# Substitutions in a minibinder against a DUF192 domain-containing protein

The starting design is a helical minibinder of 75 residues that sits against its target, a DUF192 domain-containing protein, mainly through its first and fourth helices and adjoining loops. Nothing here is measured: the structures and all effects on binding are a model's predictions.

Target sequence: MPAGLVADPQDPSGKFTTATEIKPIMDATKGSWIAVREFNGQDLLYVTHLWSWRCGLAAMAISINDEPMQNWPLPPCHMKYATPNAILEEDGLPYLTLRLGAVETVVIQVVFDDLTTDAVEFKRGDVLIP

Starting design: MESPKEAFKIILQIAQRVYTGDEDEIAEVIREIARLLEEHFGEEAAEEFKEKLKEYGIEALFEILVKVVLEKIKQ

Here is the predicted structure of the unmutated complex.
């Protein structure tokens, strides 16, 4: 939920906590922002890559199958850790579960913590993994 | 033969499975990532991956992968 966003300081920490640090990574890996897996008779829609860089993001949103964009709350950045972007058990699951075959198209929007934005659209076949 | 960029995309896709896998699947994923790193980015990359994984834990998998690989793609 991007409400009243304020840009974060952009002093690089070397720990991937700023838009400046994560933009080259996000740009280079845009085809892997999400993944879809058929598992135990269900679709799993992973956002693990996005969460793994969340310390430089202010917000993320998703649309599945042309439904209205919905904010997906990011778990907290763990600034006290050597790797602040680590995904801990307390952060929750970095994926959604849907009925098998349900995911046909996905649009992802991100807001970086310098308040710039980017977006990408995928079809199922672009991101389906074994 | 896949480009280094495409190989890294495949590695990142496979890495997603650690968040739904049991210990056996997680171990299989880590072995496959190490194999792909060695094949496409060299033995040093695979060794660095294993060392960083031991140091930081599976919780930091994606940061480790980027640290090991992205510098090599730029070069």
């Amino acid at each position: 939920m991007p409400a009243g966003l304020v840009a974060d300081p952009q002093d690089p920490s070397g720990k991937f906590t700023t838009a400046t640090e994560i933009k080259p990574i996000m740009d280079a890996t845009k085809g892997s922002w999400i993944a879809v897996r058929e598992f135990n008779g269900q679709d799993l829609l992973y956002v693990t890559h996005l969460w793994s860089w969340r310390c430089g993001l202010a917000a993320m949103a998703i649309s599945i199958n042309d439904e209205p964009m919905q904010n997906w709350p990011l778990p907290p950045c763990h600034m006290k850790y050597a790797t602040p972007n680590a995904i801990l058990e307390e952060d929750g699951l970095p994926y959604l579960t849907l009925r098998l075959g349900a995911v046909e198209t996905v649009v992802i929007q991100v807001v970086f913590d310098d308040l710039t934005t980017d977006a990408v659209e995928f079809k199922r076949g672009d991101v389906l993994i074994p | 033969m896949e480009s280094p960029k495409e190989a890294f995309k495949i590695i990142l896709q496979i890495a997603q499975r650690v968040y739904t896998g049991d210990e056996d699947e997680i171990a299989e994923v880590i072995r496959e990532i190490a194999r792909l790193l060695e094949e496409h980015f060299g033995e040093e990359a695979a060794e660095e991956f294993k060392e960083k994984l031991k140091e930081y834990g599976i919780e930091a998998l994606f940061e480790i992968l980027v640290k090991v690989v992205l510098e090599k793609i730029k070069q």

On the binder's first helix, Gln16 lies against target Ala35 and Tyr46, while in the following loop Tyr19 and Thr20 reach target Pro94 and Tyr95. On the fourth helix, Phe62, Glu63 and Val66 cover the target surface around His49 and Trp53. Binder Glu59 and target Ile87 are hydrogen-bonded through their backbones. Each round modifies the incumbent, the best design so far.

## Round 1: glutamine 16 to arginine

With arginine at position 16, predicted affinity rises, and the substitution is kept. Both residues rest on target Ala35 and Tyr46, but arginine trades glutamine's hydrogen bond to Thr48 for one to the Ser32 backbone. Its longer reach may supply a useful polar contact.

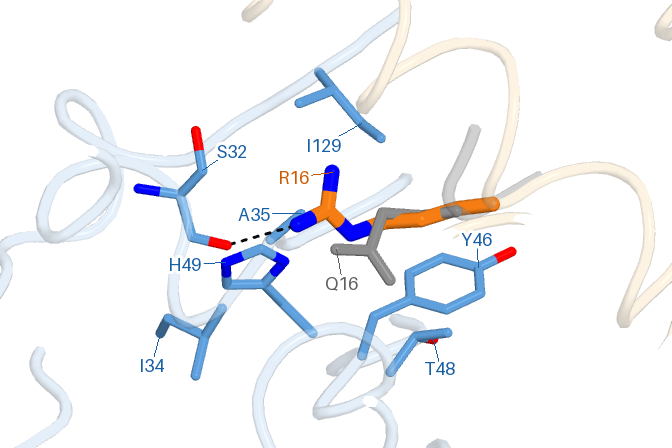
Glutamine 16 (gray) to arginine (orange), with target residues in blue, including Ser32, Ala35, Tyr46 and Thr48. Each close-up shows one of several predicted models, with close polar atoms joined by dashes; the text goes by what most predictions agree on, which may be fewer bonds.

## Round 2: alanine 60 to asparagine

Asparagine at loop position 60 makes a far poorer predicted binder, so alanine stays. Alanine sits against target Thr83, whereas the variant cannot be placed reliably. There may be too little room for a larger, polar group.

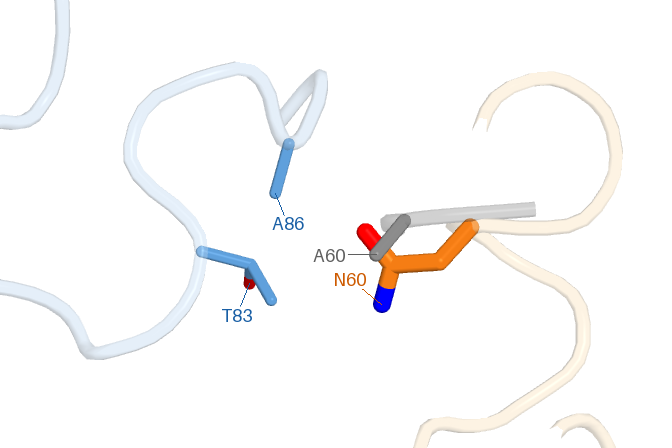
Alanine 60 to asparagine, with target Thr83 and Ala86.

## Round 3: tyrosine 56 to valine

Valine at position 56, in the third helix, sharply lowers predicted affinity and is discarded. Tyrosine contacts target Ala82 and Thr83; the variant has no dependable binding arrangement. Valine branches close to the backbone, which may limit its reach or unsettle the helix.

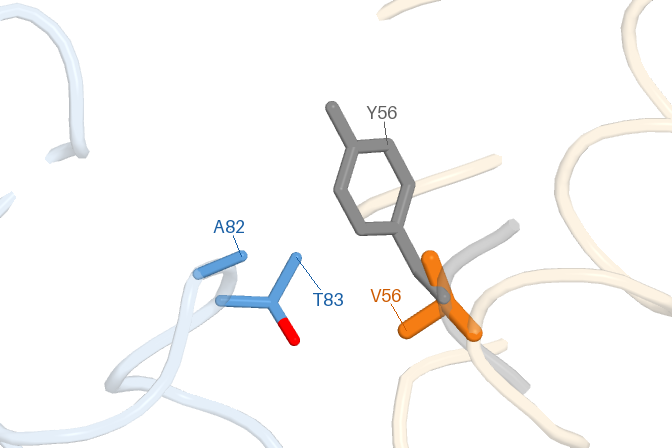
Tyrosine 56 to valine, with target Ala82 and Thr83.

## Round 4: lysine 67 to leucine

Leucine at position 67, in the fourth helix, gives a better predicted binder and joins Arg16 in the incumbent. Either side chain meets target Phe16, but an uncharged hydrocarbon is plausibly the better partner for that aromatic ring.

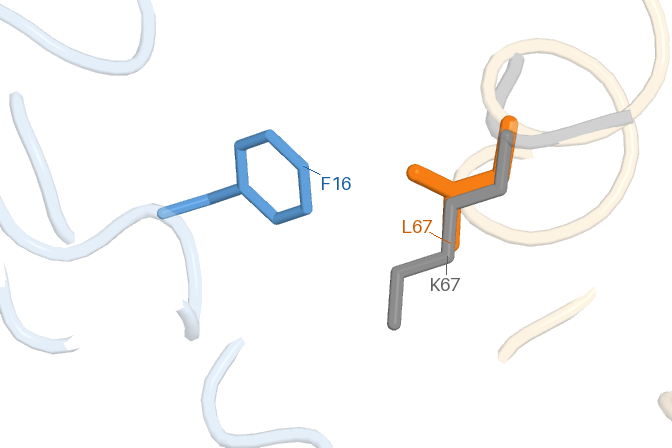
Lysine 67 to leucine, with target Phe16.

## Round 5: methionine 1 to glycine and arginine 16 to asparagine

With glycine at position 1 and asparagine at 16, predicted affinity rises, and both are carried forward. Position 1 makes no lasting contact in either form. Asn16 keeps target Tyr46, gives up Ala35 and Ser32, and restores the hydrogen bond to Thr48. Binder Lys9 also gains a hydrogen bond to the target's Asp126 backbone. The shorter side chain may let the helix settle differently, but neither substitution can be credited alone.

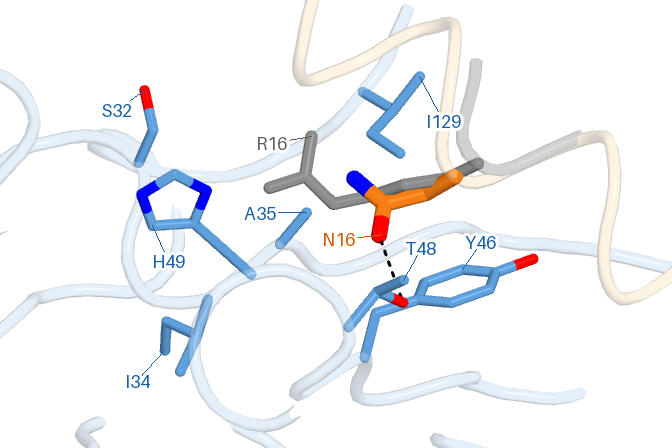
Arginine 16 to asparagine, with target Ser32, Ala35, Tyr46 and Thr48.

## Round 6: lysine 5 to asparagine

When asparagine takes position 5 in the first helix, predicted affinity falls steeply, and lysine is retained. Lysine only grazes target Ala28, and asparagine has no persistent partner. So small a change in contacts does not explain the loss.

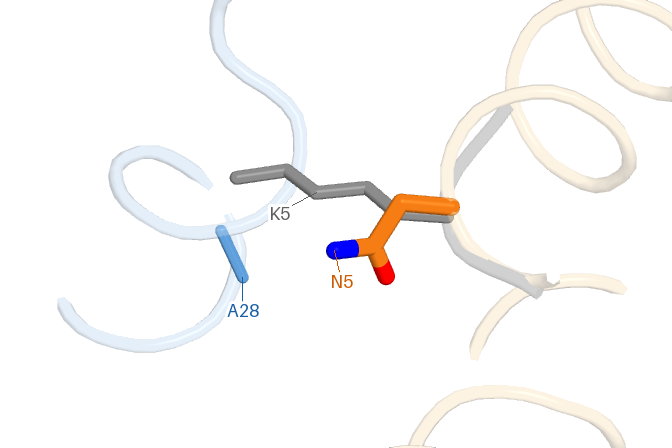
Lysine 5 to asparagine, with target Ala28.

## Round 7: tyrosine 56 to tryptophan

Tryptophan at position 56 leaves predicted affinity essentially unchanged, and the incumbent stands. Like tyrosine, it lies on target Thr83, where a larger ring apparently offers no net benefit.

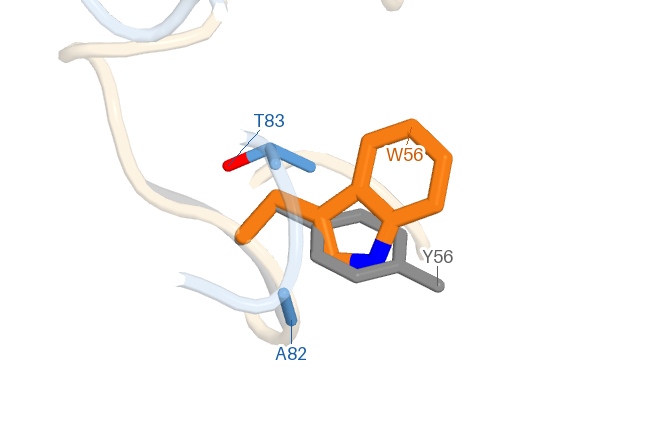
Tyrosine 56 to tryptophan, with target Ala82 and Thr83.

## Round 8: tyrosine 19 to glutamate and glutamate 63 to leucine

Glutamate at position 19 with leucine at 63 makes a much poorer predicted binder, and neither is kept. In the incumbent, Tyr19 contacts target Thr48, Ile87 and Pro94, and Glu63 contacts target Phe16, Trp53 and Thr83. The variant's placement is uncertain. Putting a charge in Tyr19's largely nonpolar surroundings could be costly, although the two effects cannot be separated.

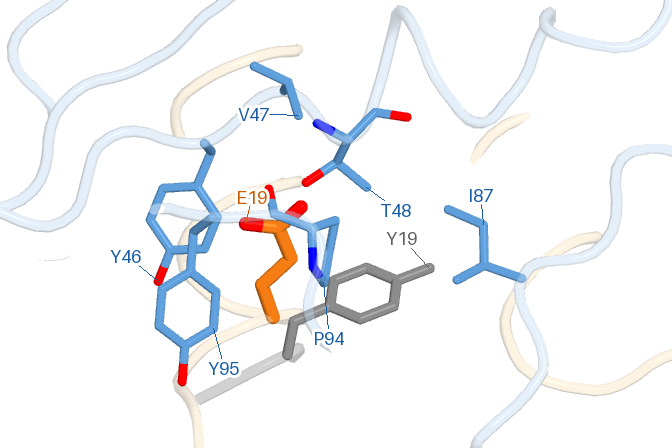
Tyrosine 19 to glutamate, with the variant laid onto the earlier design's pose beside target Thr48, Ile87 and Pro94.

## Round 9: asparagine 16 to phenylalanine and glutamate 63 to phenylalanine

With phenylalanine at both 16 and 63, predicted affinity falls, and the pair is dropped. Phe63 keeps glutamate's neighbors. Phe16 adds contact with target Ala35 and His49, but its ring cannot hydrogen-bond to Thr48, and binder Lys9 loses its bond to target Asp126. The polar losses may outweigh the added packing, though either substitution could be responsible.

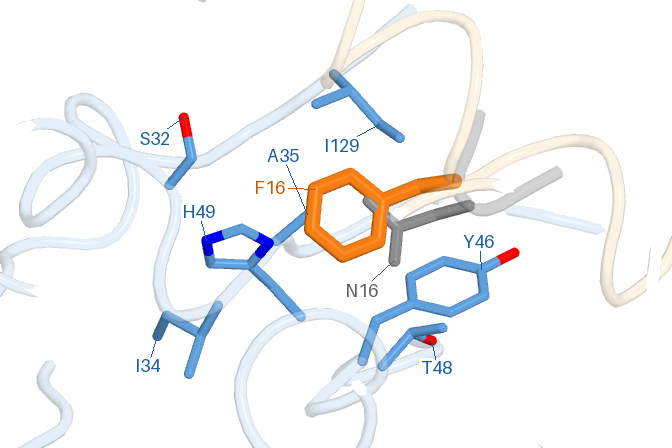
Asparagine 16 to phenylalanine, with target Ala35, Tyr46, Thr48 and His49.

## Round 10: phenylalanine 8 to tyrosine

Tyrosine at position 8, in the first helix, yields a poorer predicted binder, so phenylalanine remains. Tyrosine presses against target Thr29, which phenylalanine merely brushes. Fuller contact does not account for the decline; the hydroxyl may shed water without finding a partner.

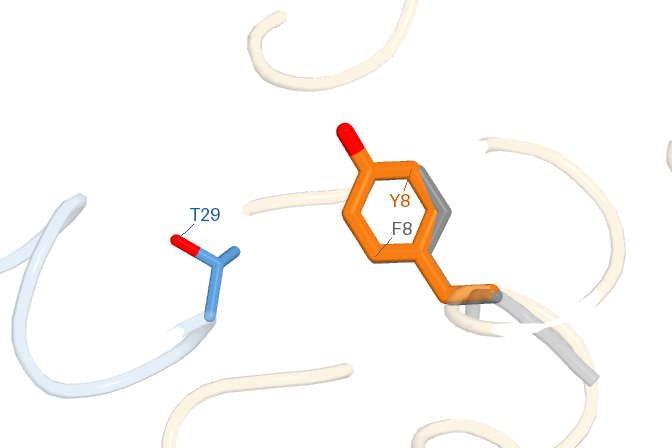
Phenylalanine 8 to tyrosine, with target Thr29.

## Round 11: threonine 20 to proline

Proline at loop position 20 raises predicted affinity and enters the incumbent. Threonine hydrogen-bonds to target Arg37 and Tyr46 and touches Leu44 and Tyr95; proline lies against the rings of Phe39 and Tyr95. Binder Asn16 and Tyr19 gain backbone hydrogen bonds with target Tyr46, while binder Glu25 loses its salt bridge to target Arg37. Proline's rigid, nonpolar ring may suit this aromatic patch and shape the loop well enough to repay the lost bonds.

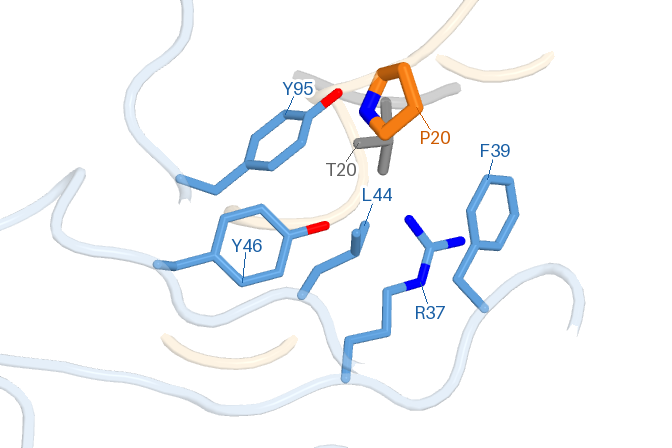
Threonine 20 to proline, with target Arg37, Phe39, Tyr46 and Tyr95.

## Round 12: glutamate 63 to lysine

With lysine at position 63, predicted affinity falls, and glutamate is kept. Lysine still meets target Trp53 but exchanges Thr83 for Phe16, and binder Asn16 loses its hydrogen bonds with target Tyr46 and Thr48. Reversing this charge on the fourth helix may shift how the whole binder sits.

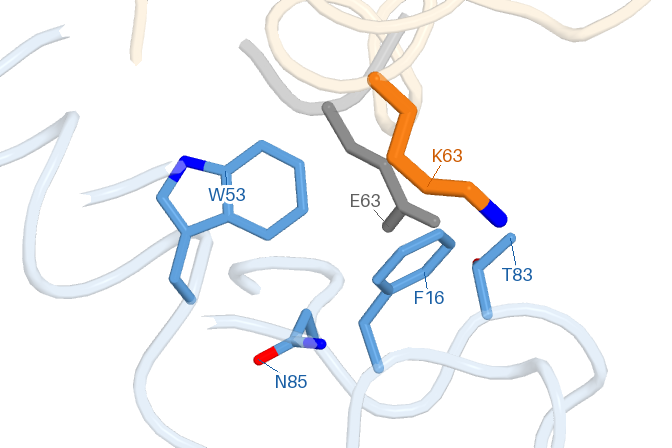
Glutamate 63 to lysine, with target Phe16, Trp53 and Thr83.

## Round 13: proline 4 to lysine

Lysine at position 4 gives a poorer predicted binder and is not adopted. Neither residue steadily touches the target, yet contacts rearrange elsewhere: binder Phe8 and Ala60, for instance, leave target Thr29 and Thr83, respectively. Proline may act indirectly by setting the start of the first helix.

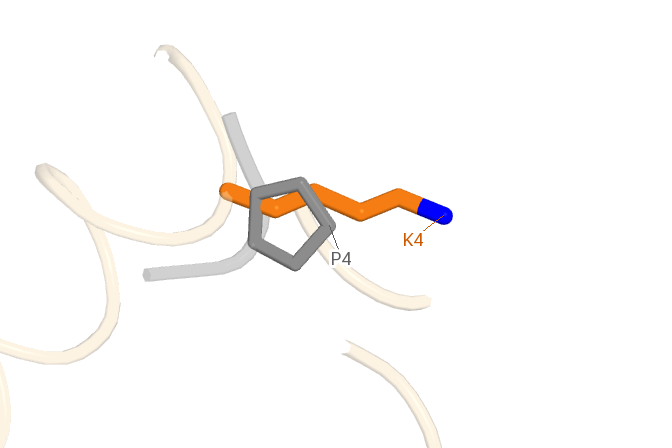
Proline 4 to lysine, with no target residue near enough to draw.

## Round 14: valine 69 to leucine

With leucine at position 69, predicted affinity holds about level, and valine stays. Neither engages the target from this fourth-helix site, consistent with a neutral exchange of similar hydrophobic groups.

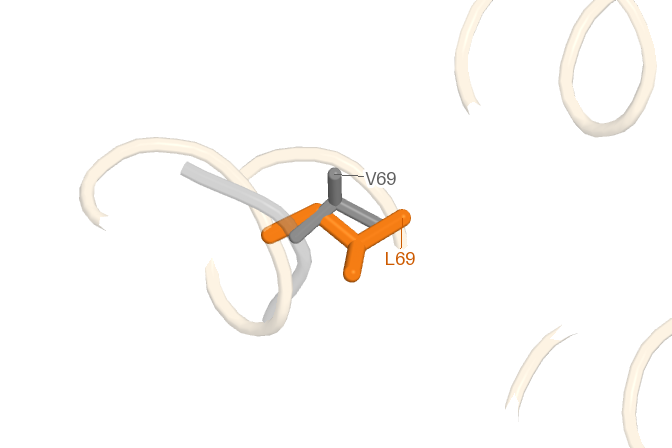
Valine 69 to leucine, with no target residue close enough to show.

## Round 15: glutamate 63 to lysine and leucine 65 to isoleucine

Combining lysine at position 63 with isoleucine at 65 makes predicted affinity fall sharply, leaving the incumbent in place. Residue 63 trades target Trp53 and Thr83 for Phe16, while residue 65 stays out of regular contact. The loss exceeds that from lysine alone, suggesting that isoleucine adds a cost in this combination, perhaps through the binder's internal packing.

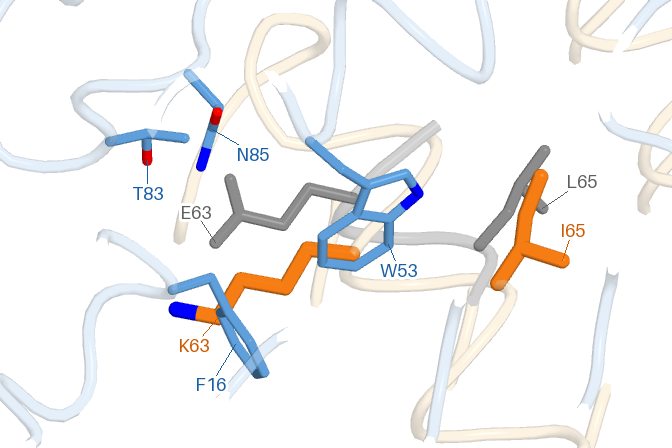
Glutamate 63 to lysine and leucine 65 to isoleucine, with target Phe16, Trp53 and Thr83.

## Round 16: tyrosine 56 to leucine

Leucine at position 56 produces a comparable predicted binder and does not displace tyrosine. It loses target Ala82 but keeps Thr83, which suggests that an aromatic ring is dispensable here.

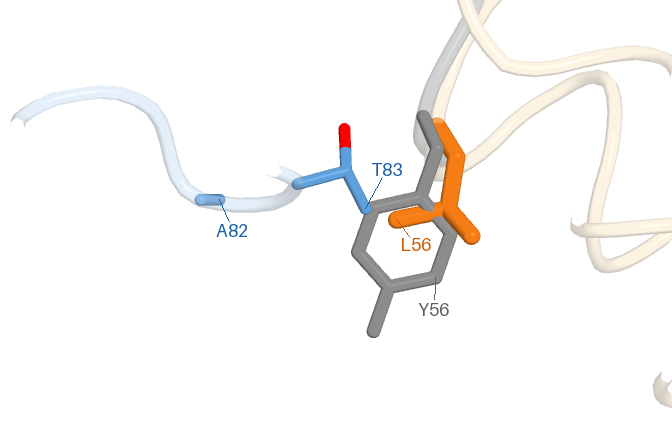
Tyrosine 56 to leucine, with target Ala82 and Thr83.

## Round 17: phenylalanine 62 to tyrosine

Tyrosine at position 62 lowers predicted affinity and is set aside. It keeps phenylalanine's contacts with target Thr48 and His49 and adds Ser52, while binder Phe8 leaves target Thr29. The hydroxyl gains no hydrogen bond to the target, so enclosing it may carry a penalty.

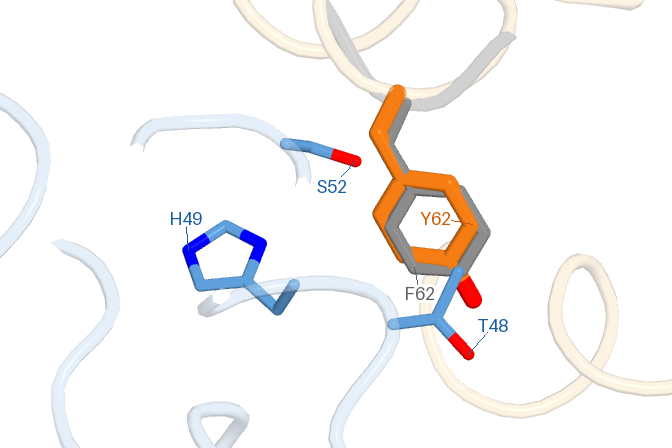
Phenylalanine 62 to tyrosine, with target Thr48, His49 and Ser52.

## Round 18: tyrosine 56 to glutamine

Glutamine at position 56 makes little difference to predicted affinity, and tyrosine remains. Glutamine loses target Ala82 and only skims Thr83. Since tryptophan and leucine are also tolerated, valine's penalty more likely reflects its branching within a helix than lost contact.

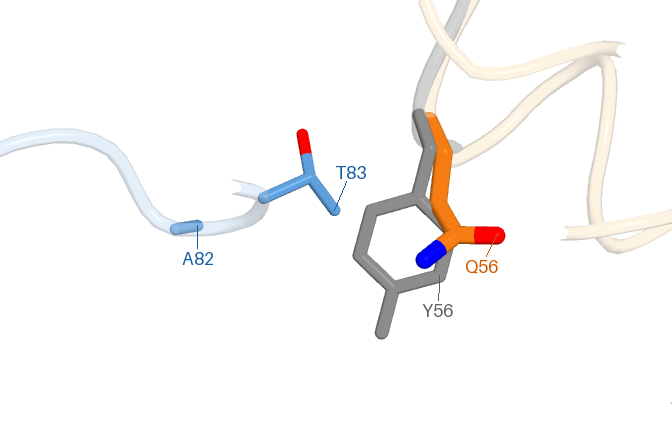
Tyrosine 56 to glutamine, with target Ala82 and Thr83.

## The final design and what the target favors

The best design is the incumbent from round 11, a far better predicted binder than the start, with a confidently modelled interface. It carries methionine 1 to glycine, glutamine 16 to asparagine, threonine 20 to proline and lysine 67 to leucine.

Final design: GESPKEAFKIILQIANRVYPGDEDEIAEVIREIARLLEEHFGEEAAEEFKEKLKEYGIEALFEILVLVVLEKIKQ

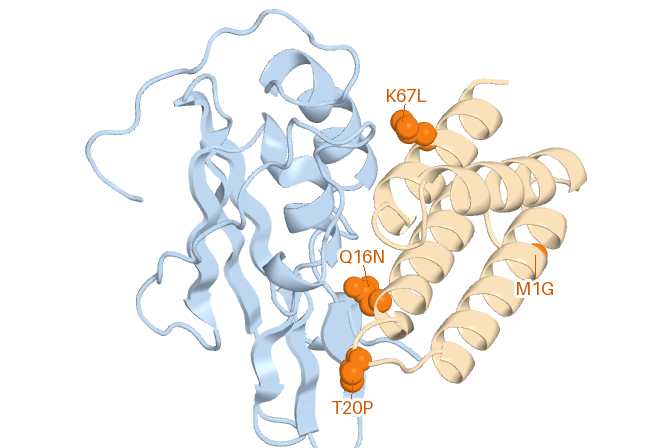
The final complex, with the target pale blue, the binder pale orange and side chains that differ from the start as orange spheres.

The predictions favor nonpolar partners for the target's aromatic rings at two sites: proline at binder position 20 against Phe39 and Tyr95, and leucine at 67 against Phe16. At position 16 they favor a side chain able to hydrogen-bond near target Tyr46 and Thr48, although asparagine's advantage is seen only alongside Gly1. Binder Tyr19, Phe62 and Glu63 cover the surface around target Thr48, His49 and Trp53, supported by Glu59 and Val66, which are never varied. Alanine is preferred to asparagine at 60, whereas 56 accepts aromatic, aliphatic or polar side chains.

The predictions disfavor valine at 56, lysine at 63, and tyrosine in place of Phe8 or Phe62, even where it adds contact. They also favor keeping binder Pro4 and Lys5, whose replacement lowers predicted affinity although they make little or no contact with the target.